Scientist: The target is a cupin type-2 domain-containing protein from Chloroflexota: MVIKTLEEAKKMEPQYVWNIAEVVKNNPIPDDRKLTRTFLVDSKYCTALVVQAQPQKEPFIHIHKEHDEFLYILEGEGWAYIGDQKLEVKPGDLVYCPAGMEHGFFMPVKGVRLSIYGPPFDREHPDRVVPSGKDLV

The starting binder is a nanobody: QVQLVESGGGLVQAGGSLRLSCVVSGSISSIDSIGWYRQAPGKQRELVAAIFSSGRTFYVDSVKGRFTISKDNAKKTVYLQMNSLKPEDTADYFCNLVLRTSRGKEVWGQGTQVTVSS

Folding the sequences together gives this model.
């Protein structure tokens, strides 16, 4: 029997399949946080994560200059702002936020979304511009 | 062109009731969602209650149990029943229509004043 080294352990198969309900169950949003992010994939071409958000009292509008973002709504209801449009969103909707376009949500109820960025999102140098200067959910 | 007209505001004593109406007119197949907002002097306009296309409702904590939002799709009208009114409910009340279809922009009404005297 060959004893696995630390290097062989690091080569173990990466995860390719997630159940989002289990991700939420295992990473519950704390009561004292407005939003949490659970990162699933950081590939050469994209980033995928689960966003959990507490109820909002007002819209939060921002821009990603160099990233397209897709958000699939798993839980919650409210309104999406995409450029000059405002549209009601609900579970099952896919929201497309092109790079350079103002976008955001106003969800007055607890929400869960799958977010996908392309190209990959740099968490240490986030591509996020807040035109109001007020960084809120 | 879609328009919203609010009515039902006025002066009422604390503890009283009012029923606001928001009538949607124009070429529209469904209302989808309506929010009732209020704006007191010197304050920002804030959401008070909403009714979504699903029929689910939302209320801010300060009005829960006192206010009821409802929708009549046949009349294209949304109501806000306001019971047990308090002086802090004094504000201009606005309805806001948001569609689920693409190219939708929100539509605002002109507002109706609610004044609650002690």
């Amino acid at each position: 029997m060959v004893i696995k080294t630390l290097e062989e352990a690091k080569k173990m198969e990466p995860q390719y399949v997630w159940n989002i309900a289990e991700v939420v169950k295992n990473n519950p949003i704390p009561d004292d946080r407005k939003l949490t992010r659970t990162f699933l994939v950081d590939s050469k071409y994209c980033t995928a994560l689960v966003v959990q958000a507490q109820p909002q009292k007002e819209p939060f509008i921002h821009i990603h200059k160099e990233h397209d973002e897709f958000l699939y709504i798993l839980e919650g209801e409210g309104w999406a702002y995409i450029g000059d449009q405002k549209l009601e969103v609900k579970p099952g909707d896919l929201v497309y936020c092109p790079a350079g376009m103002e976008h955001g949500f106003f969800m007055p109820v607890k929400g869960v979304r799958l977010s996908i960025y392309g190209p990959p999102f740099d968490r240490e140098h986030p591509d996020r511009v807040v035109p109001s200067g007020k960084d809120l959910v | 062109q879609v328009q919203l007209v609010e009515s039902g505001g006025g002066l009422v004593q604390a503890g009283g009731s009012l029923r606001l109406s928001c009538v949607v007119s124009g070429s529209i197949s469904s209302i989808d969602s309506i929010g009732w907002y209020r704006q007191a002097p010197g304050k920002q306009r804030e959401l008070v209650a909403a009714i979504f296309s699903s029929g689910r409702t939302f209320y801010v904590d300060s009005v829960k149990g006192r206010f009821t939002i409802s929708k009549d799709n046949a009349k294209k009208t949304v109501y806000l029943q306001m019971n047990s009114l308090k002086p802090e409910d004094t504000a201009d009340y606005f309805c806001n229509l948001v569609l689920r279809t693409s190219r939708g922009k929100e539509v605002w009404g002109q507002g109706t004043q609610v004044t609650v005297s002690s």

Where do they meet?

Colleague: Numbering each chain sequentially, the binder's CDR3 runs along target residues D84 to K90, while CDR2 and nearby framework residues cover the target's E77, W79, F106 and P108. Both loops reach target E88. All structures and binding effects here are computed, not measured.

Scientist: Binder D32 sits near target E88, and binder F58 rests on target P108. Could D32S with F58Y give a tighter predicted hold?

Colleague: Yes, the modelled hold is tighter, so this variant becomes the reference, the design to beat. S32 only grazes E88, and Y58 touches target F106 as well as P108, though binder G104 loses a backbone hydrogen bond to target K86. Relieving charge repulsion may help, but neither mutation is tested alone.

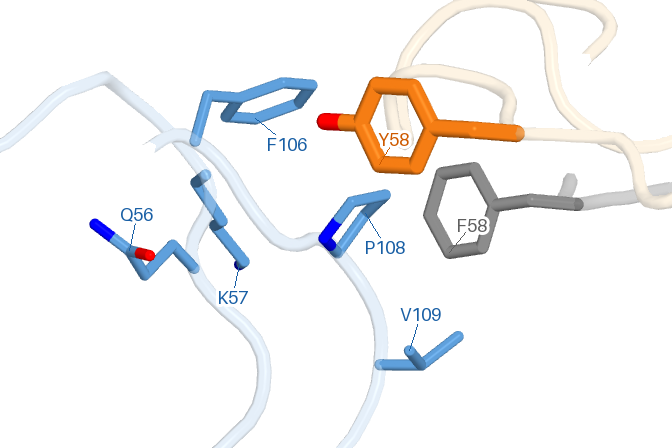
F58Y near target F106 and P108, with the old side chain gray, the new one orange and target residues blue. Throughout, dashed lines are the polar contacts of just the one model drawn; the discussion ignores those that don't recur across predictions.

Scientist: Binder S53 hydrogen-bonds to target E88 through both backbone and side chain. Could S53H boost predicted binding?

Colleague: No, predicted binding drops sharply. Only the backbone bond survives, suggesting that the small hydroxyl matters.

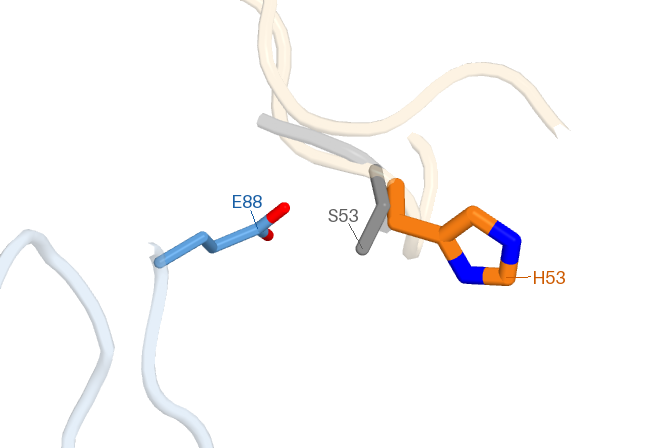
S53H beside target E88.

Scientist: Binder E106 forms a salt bridge with target K86. Is the E106D variant expected to bind less or more tightly than the reference?

Colleague: More tightly, by prediction, and it is carried forward. The shorter D106 still lies against K86, without the salt bridge in this model, so the contacts don't explain the gain.

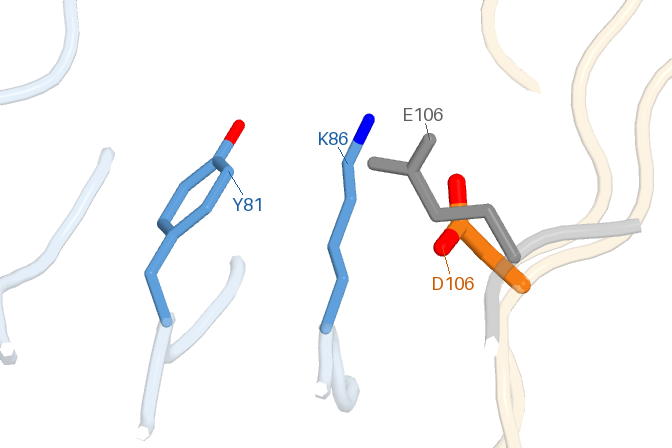
E106D with target Y81 and K86.

Scientist: Binder G35 just brushes target W79, as binder S102 does target Q85 and L87. Does G35K with S102A weaken modelled binding?

Colleague: Yes, greatly, and no reliable pose emerges. A long lysine may not fit where glycine sits, but the two effects can't be separated.

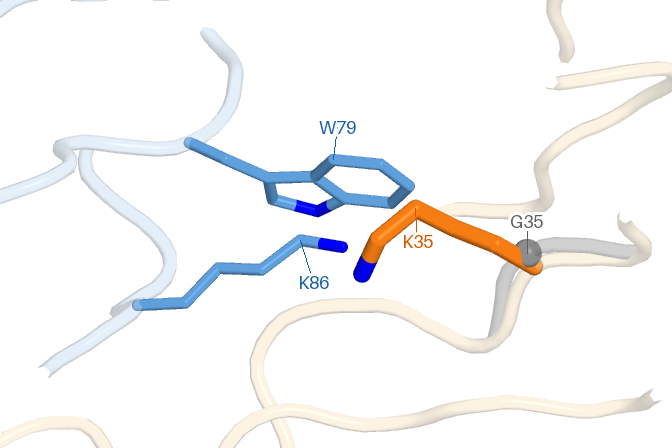
G35K laid onto the earlier design's pose, near target W79 and K86.

Scientist: Binder R56 touches target V109 and makes a salt bridge with target E77. Describe the change in predicted affinity from R56Y.

Colleague: Predicted affinity holds about steady, and the reference keeps R56. Tyrosine lies against target P108 and V109, while both this position and binder F52 lose contact with E77. The new packing may offset those losses.

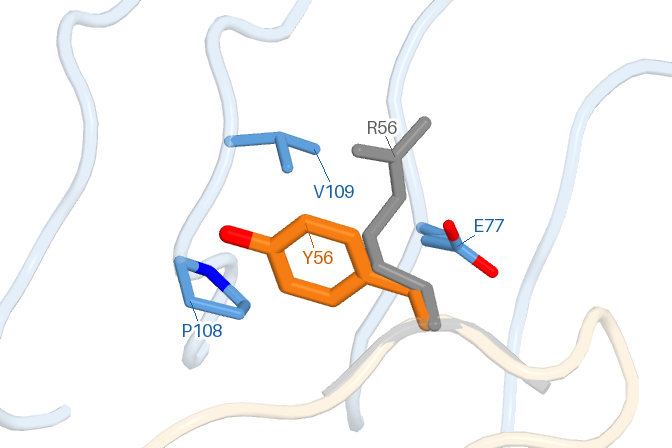
R56Y among target E77, P108 and V109.

Scientist: Binder I31 has no lasting target contact, and Y58 touches target F106 and P108. Estimate whether I31S with Y58V improves, impairs or maintains binding.

Colleague: It is predicted to improve binding, and both mutations join the reference. V58 keeps only P108, and binder D61 loses a salt bridge to target K57. However, binder L47 gains contact with P108, and binder S33 and F52 with target E88. The smaller valine may let its neighbours settle closer.

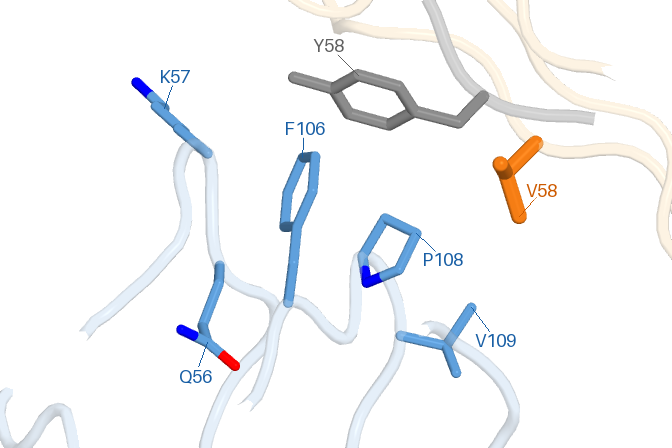
Y58V near target K57, F106 and P108.

Scientist: Binder S53 and S54 hydrogen-bond to target E88 and E77, respectively. Could S53Y with S54I tighten the computed hold?

Colleague: No, the computed hold is far looser. Both side-chain bonds disappear, as does binder R100's bond to the E88 backbone. Bulky replacements seem poorly suited to these acidic partners.

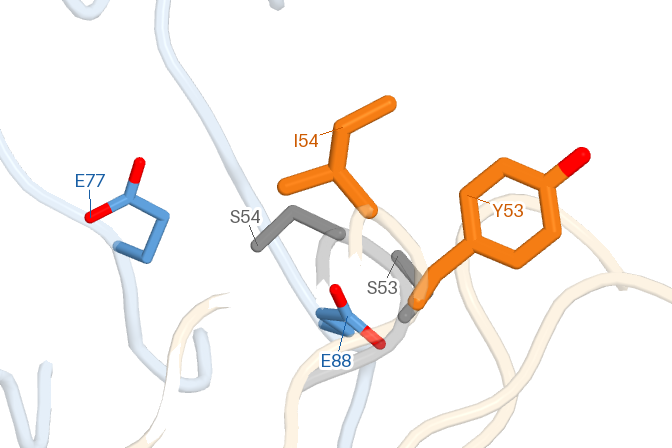
S53Y and S54I with target E77 and E88.

Scientist: Back to binder R56, which contacts target E77 and V109. Could R56S boost predicted binding?

Colleague: No, it stays roughly level, and the reference stands. Serine hydrogen-bonds to E77, and binder V58 picks up V109, perhaps making up for the lost salt bridge and packing.

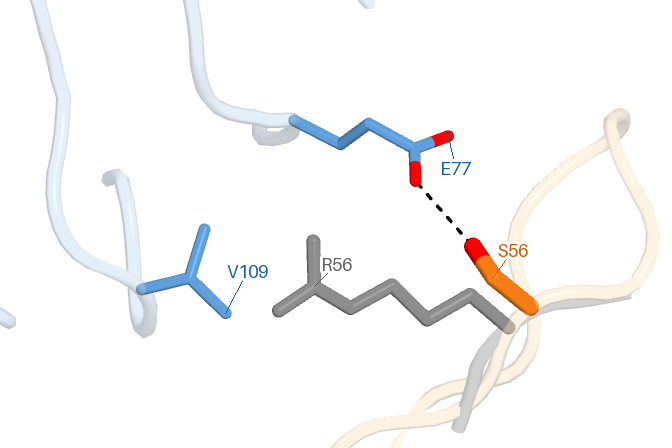
R56S beside target E77 and V109.

Scientist: Binder S53 bonds to target E88, while binder R103 only skims target Q85. Does the variant with S53R and R103E bind less or more tightly in the model?

Colleague: Much less tightly, by prediction, even though R53 forms a salt bridge with E88. E103 has no stable contact, the binder shifts, and its F52 and S54 lose their links to target P108 and E77, respectively. Accommodating arginine may cost more than the bridge returns, though R103E could contribute.

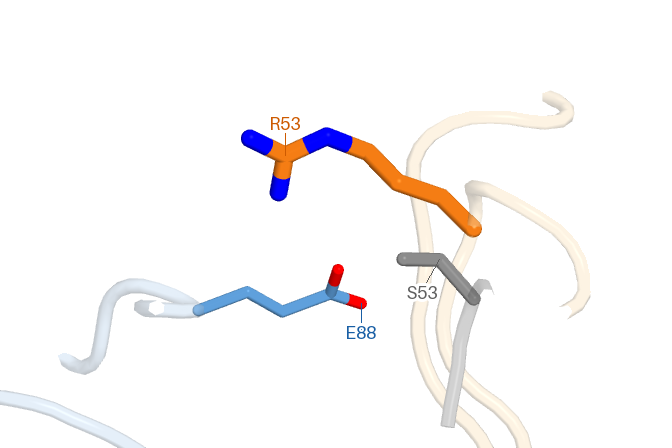
S53R beside target E88.

Scientist: Binder F52 nestles among target E77, G78, W79, E88 and P108. Binder R100 touches target E88 and K90 and pairs with target D93. Does F52W with R100W weaken predicted binding?

Colleague: Yes, severely, with no trustworthy pose to inspect. Crowding at 52 and the loss of arginine's polar contacts are both plausible causes.

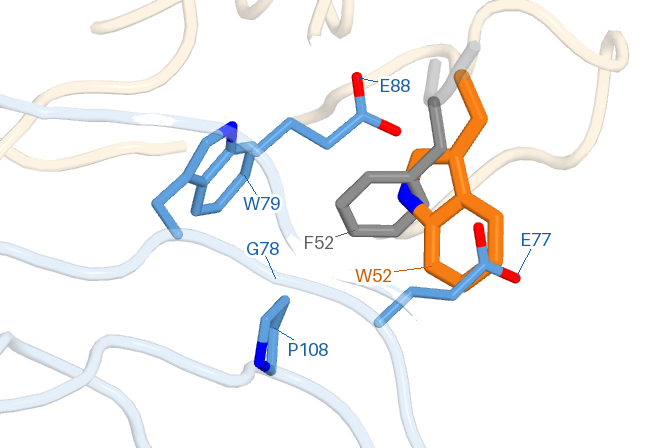
F52W laid onto the earlier design's pose, among target E77, G78, W79, E88 and P108.

Scientist: How does predicted affinity change with S53T, at the binder serine that hydrogen-bonds to target E88?

Colleague: Predicted affinity rises, making this the reference. Threonine keeps both hydrogen bonds and adds packing against E88, although binder S33 loses its own packing there. Binder G104 regains its backbone bond to target K86. The likely advantage is an added methyl group with the hydroxyl preserved.

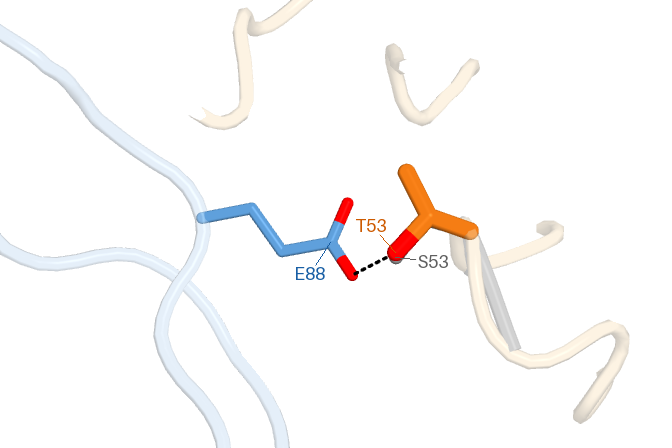
S53T beside target E88.

Scientist: Binder L99 pairs backbone to backbone with target E88, and binder R100 contacts target E88, K90 and D93. Would you expect L99I with R100Q to improve, impair or maintain binding?

Colleague: The prediction is a large impairment. The pose moves, I99 has no steady partner, and Q100 instead bonds to the target's K86 backbone and touches L87. Losing the D93 salt bridge may let CDR3 slip along the strand, but isoleucine's branching could also matter.

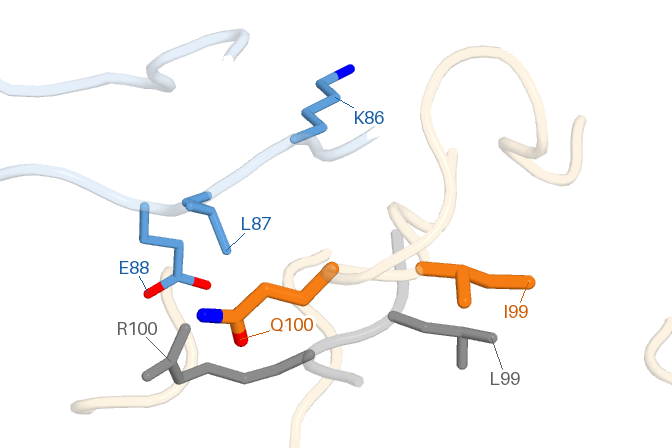
L99I and R100Q near target K86, L87 and E88, with the old binder laid onto the new pose.

Scientist: Binder K105 lies against target D84 in a salt bridge. Could K105L give a tighter modelled hold?

Colleague: No, a much looser one is predicted. Leucine makes no lasting target contact, presumably because it offers nothing to a carboxylate.

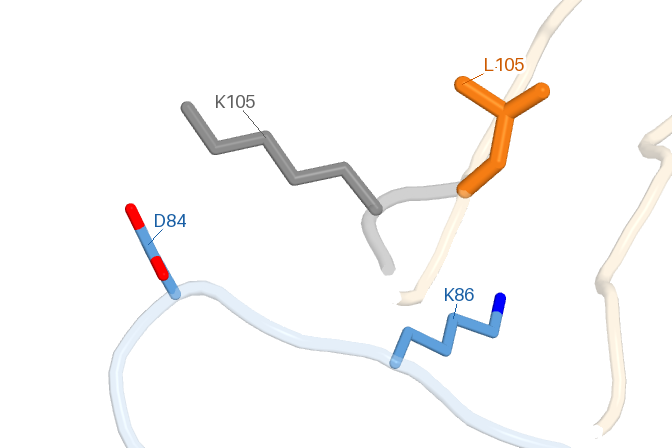
K105L with target D84 and K86.

Scientist: Could the polar mutation K105N, at that same partner of target D84, boost predicted binding?

Colleague: No, predicted binding falls steeply. Asparagine also fails to engage, and binder S33, L47 and R56 each lose a contact. Polarity alone seems insufficient without lysine's charge and reach.

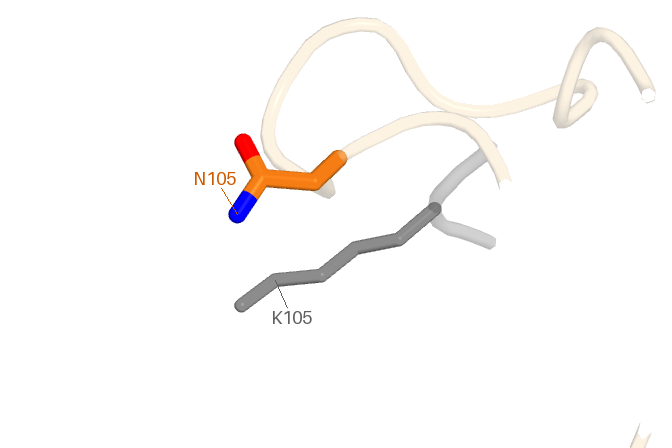
K105N, with the old binder laid onto the new pose.

Scientist: Binder V58 touches target P108. Is the V58Y variant predicted to bind less or more tightly than the reference?

Colleague: Less tightly, in the model. Tyrosine adds target F106, but binder Y37 trades that contact for a hydrogen bond to target K86. Binder L47 loses P108, and binder F52 loses target E77. This isolates a preference for valine in the present design, possibly because the ring displaces its neighbours.

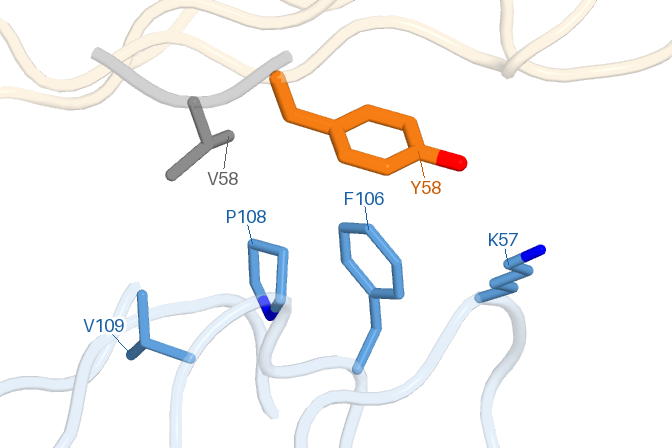
V58Y near target K57, F106, P108 and V109.

Scientist: Binder F52 sits among target E77, G78, W79, E88 and P108, and binder D106 now shows a salt bridge to target K86. Does F52Y with D106E weaken computed binding?

Colleague: Yes, by a wide margin. Y52 bonds to the E77 backbone but leaves G78 and P108. E106 keeps the bridge, while binder S54 and N96 lose their hydrogen bonds. The added hydroxyl may reposition the ring, but this variant also undoes the favorable E106D.

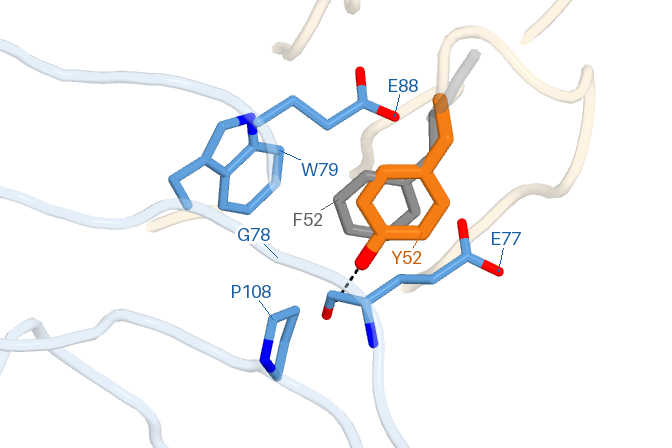
F52Y among target E77, G78, W79, E88 and P108.

Scientist: What happens to predicted affinity with F52L alone, in that same pocket?

Colleague: Predicted affinity falls a long way. Leucine retains target E77, W79 and E88 but misses G78 and P108, and binder L47 also loses P108. It probably cannot span the patch as a flat ring does.

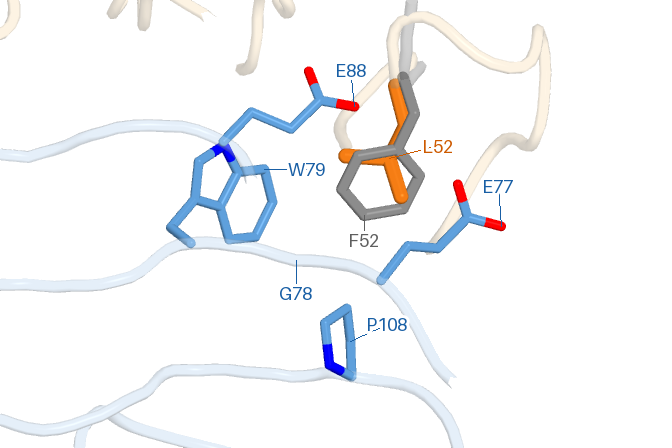
F52L among target E77, G78, W79, E88 and P108.

Scientist: Which design comes out best overall?

Colleague: The one carrying I31S, D32S, S53T, F58V and E106D. Its interface is confidently modelled, and it is predicted to bind far better than the start: QVQLVESGGGLVQAGGSLRLSCVVSGSISSSSSIGWYRQAPGKQRELVAAIFTSGRTVYVDSVKGRFTISKDNAKKTVYLQMNSLKPEDTADYFCNLVLRTSRGKDVWGQGTQVTVSS

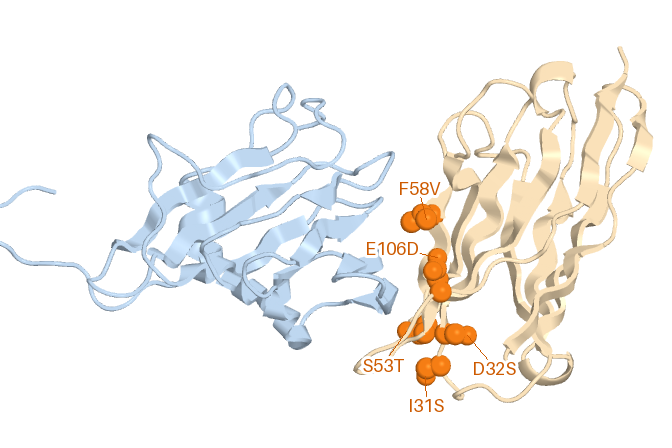
The final complex, target pale blue and binder pale orange, with side chains that differ from the start as orange spheres.

Scientist: So what does this target want from a binder?

Colleague: The predictions favor phenylalanine at binder position 52, spanning target W79 and P108, and a small hydroxyl residue at 53, preferably threonine, for target E88. They favor lysine at 105 opposite target D84, aspartate over glutamate at 106 beside target K86, and compact valine over tyrosine at 58. Position 56 tolerates arginine, tyrosine or serine.

Evidence from paired mutations is less certain, but supports a neutral residue at binder position 32 and keeping G35, S54, L99 and R100. The models argue against bulk at 53, replacing the ring at 52 or removing the charge at 105, and against gaining one contact at the expense of those around it.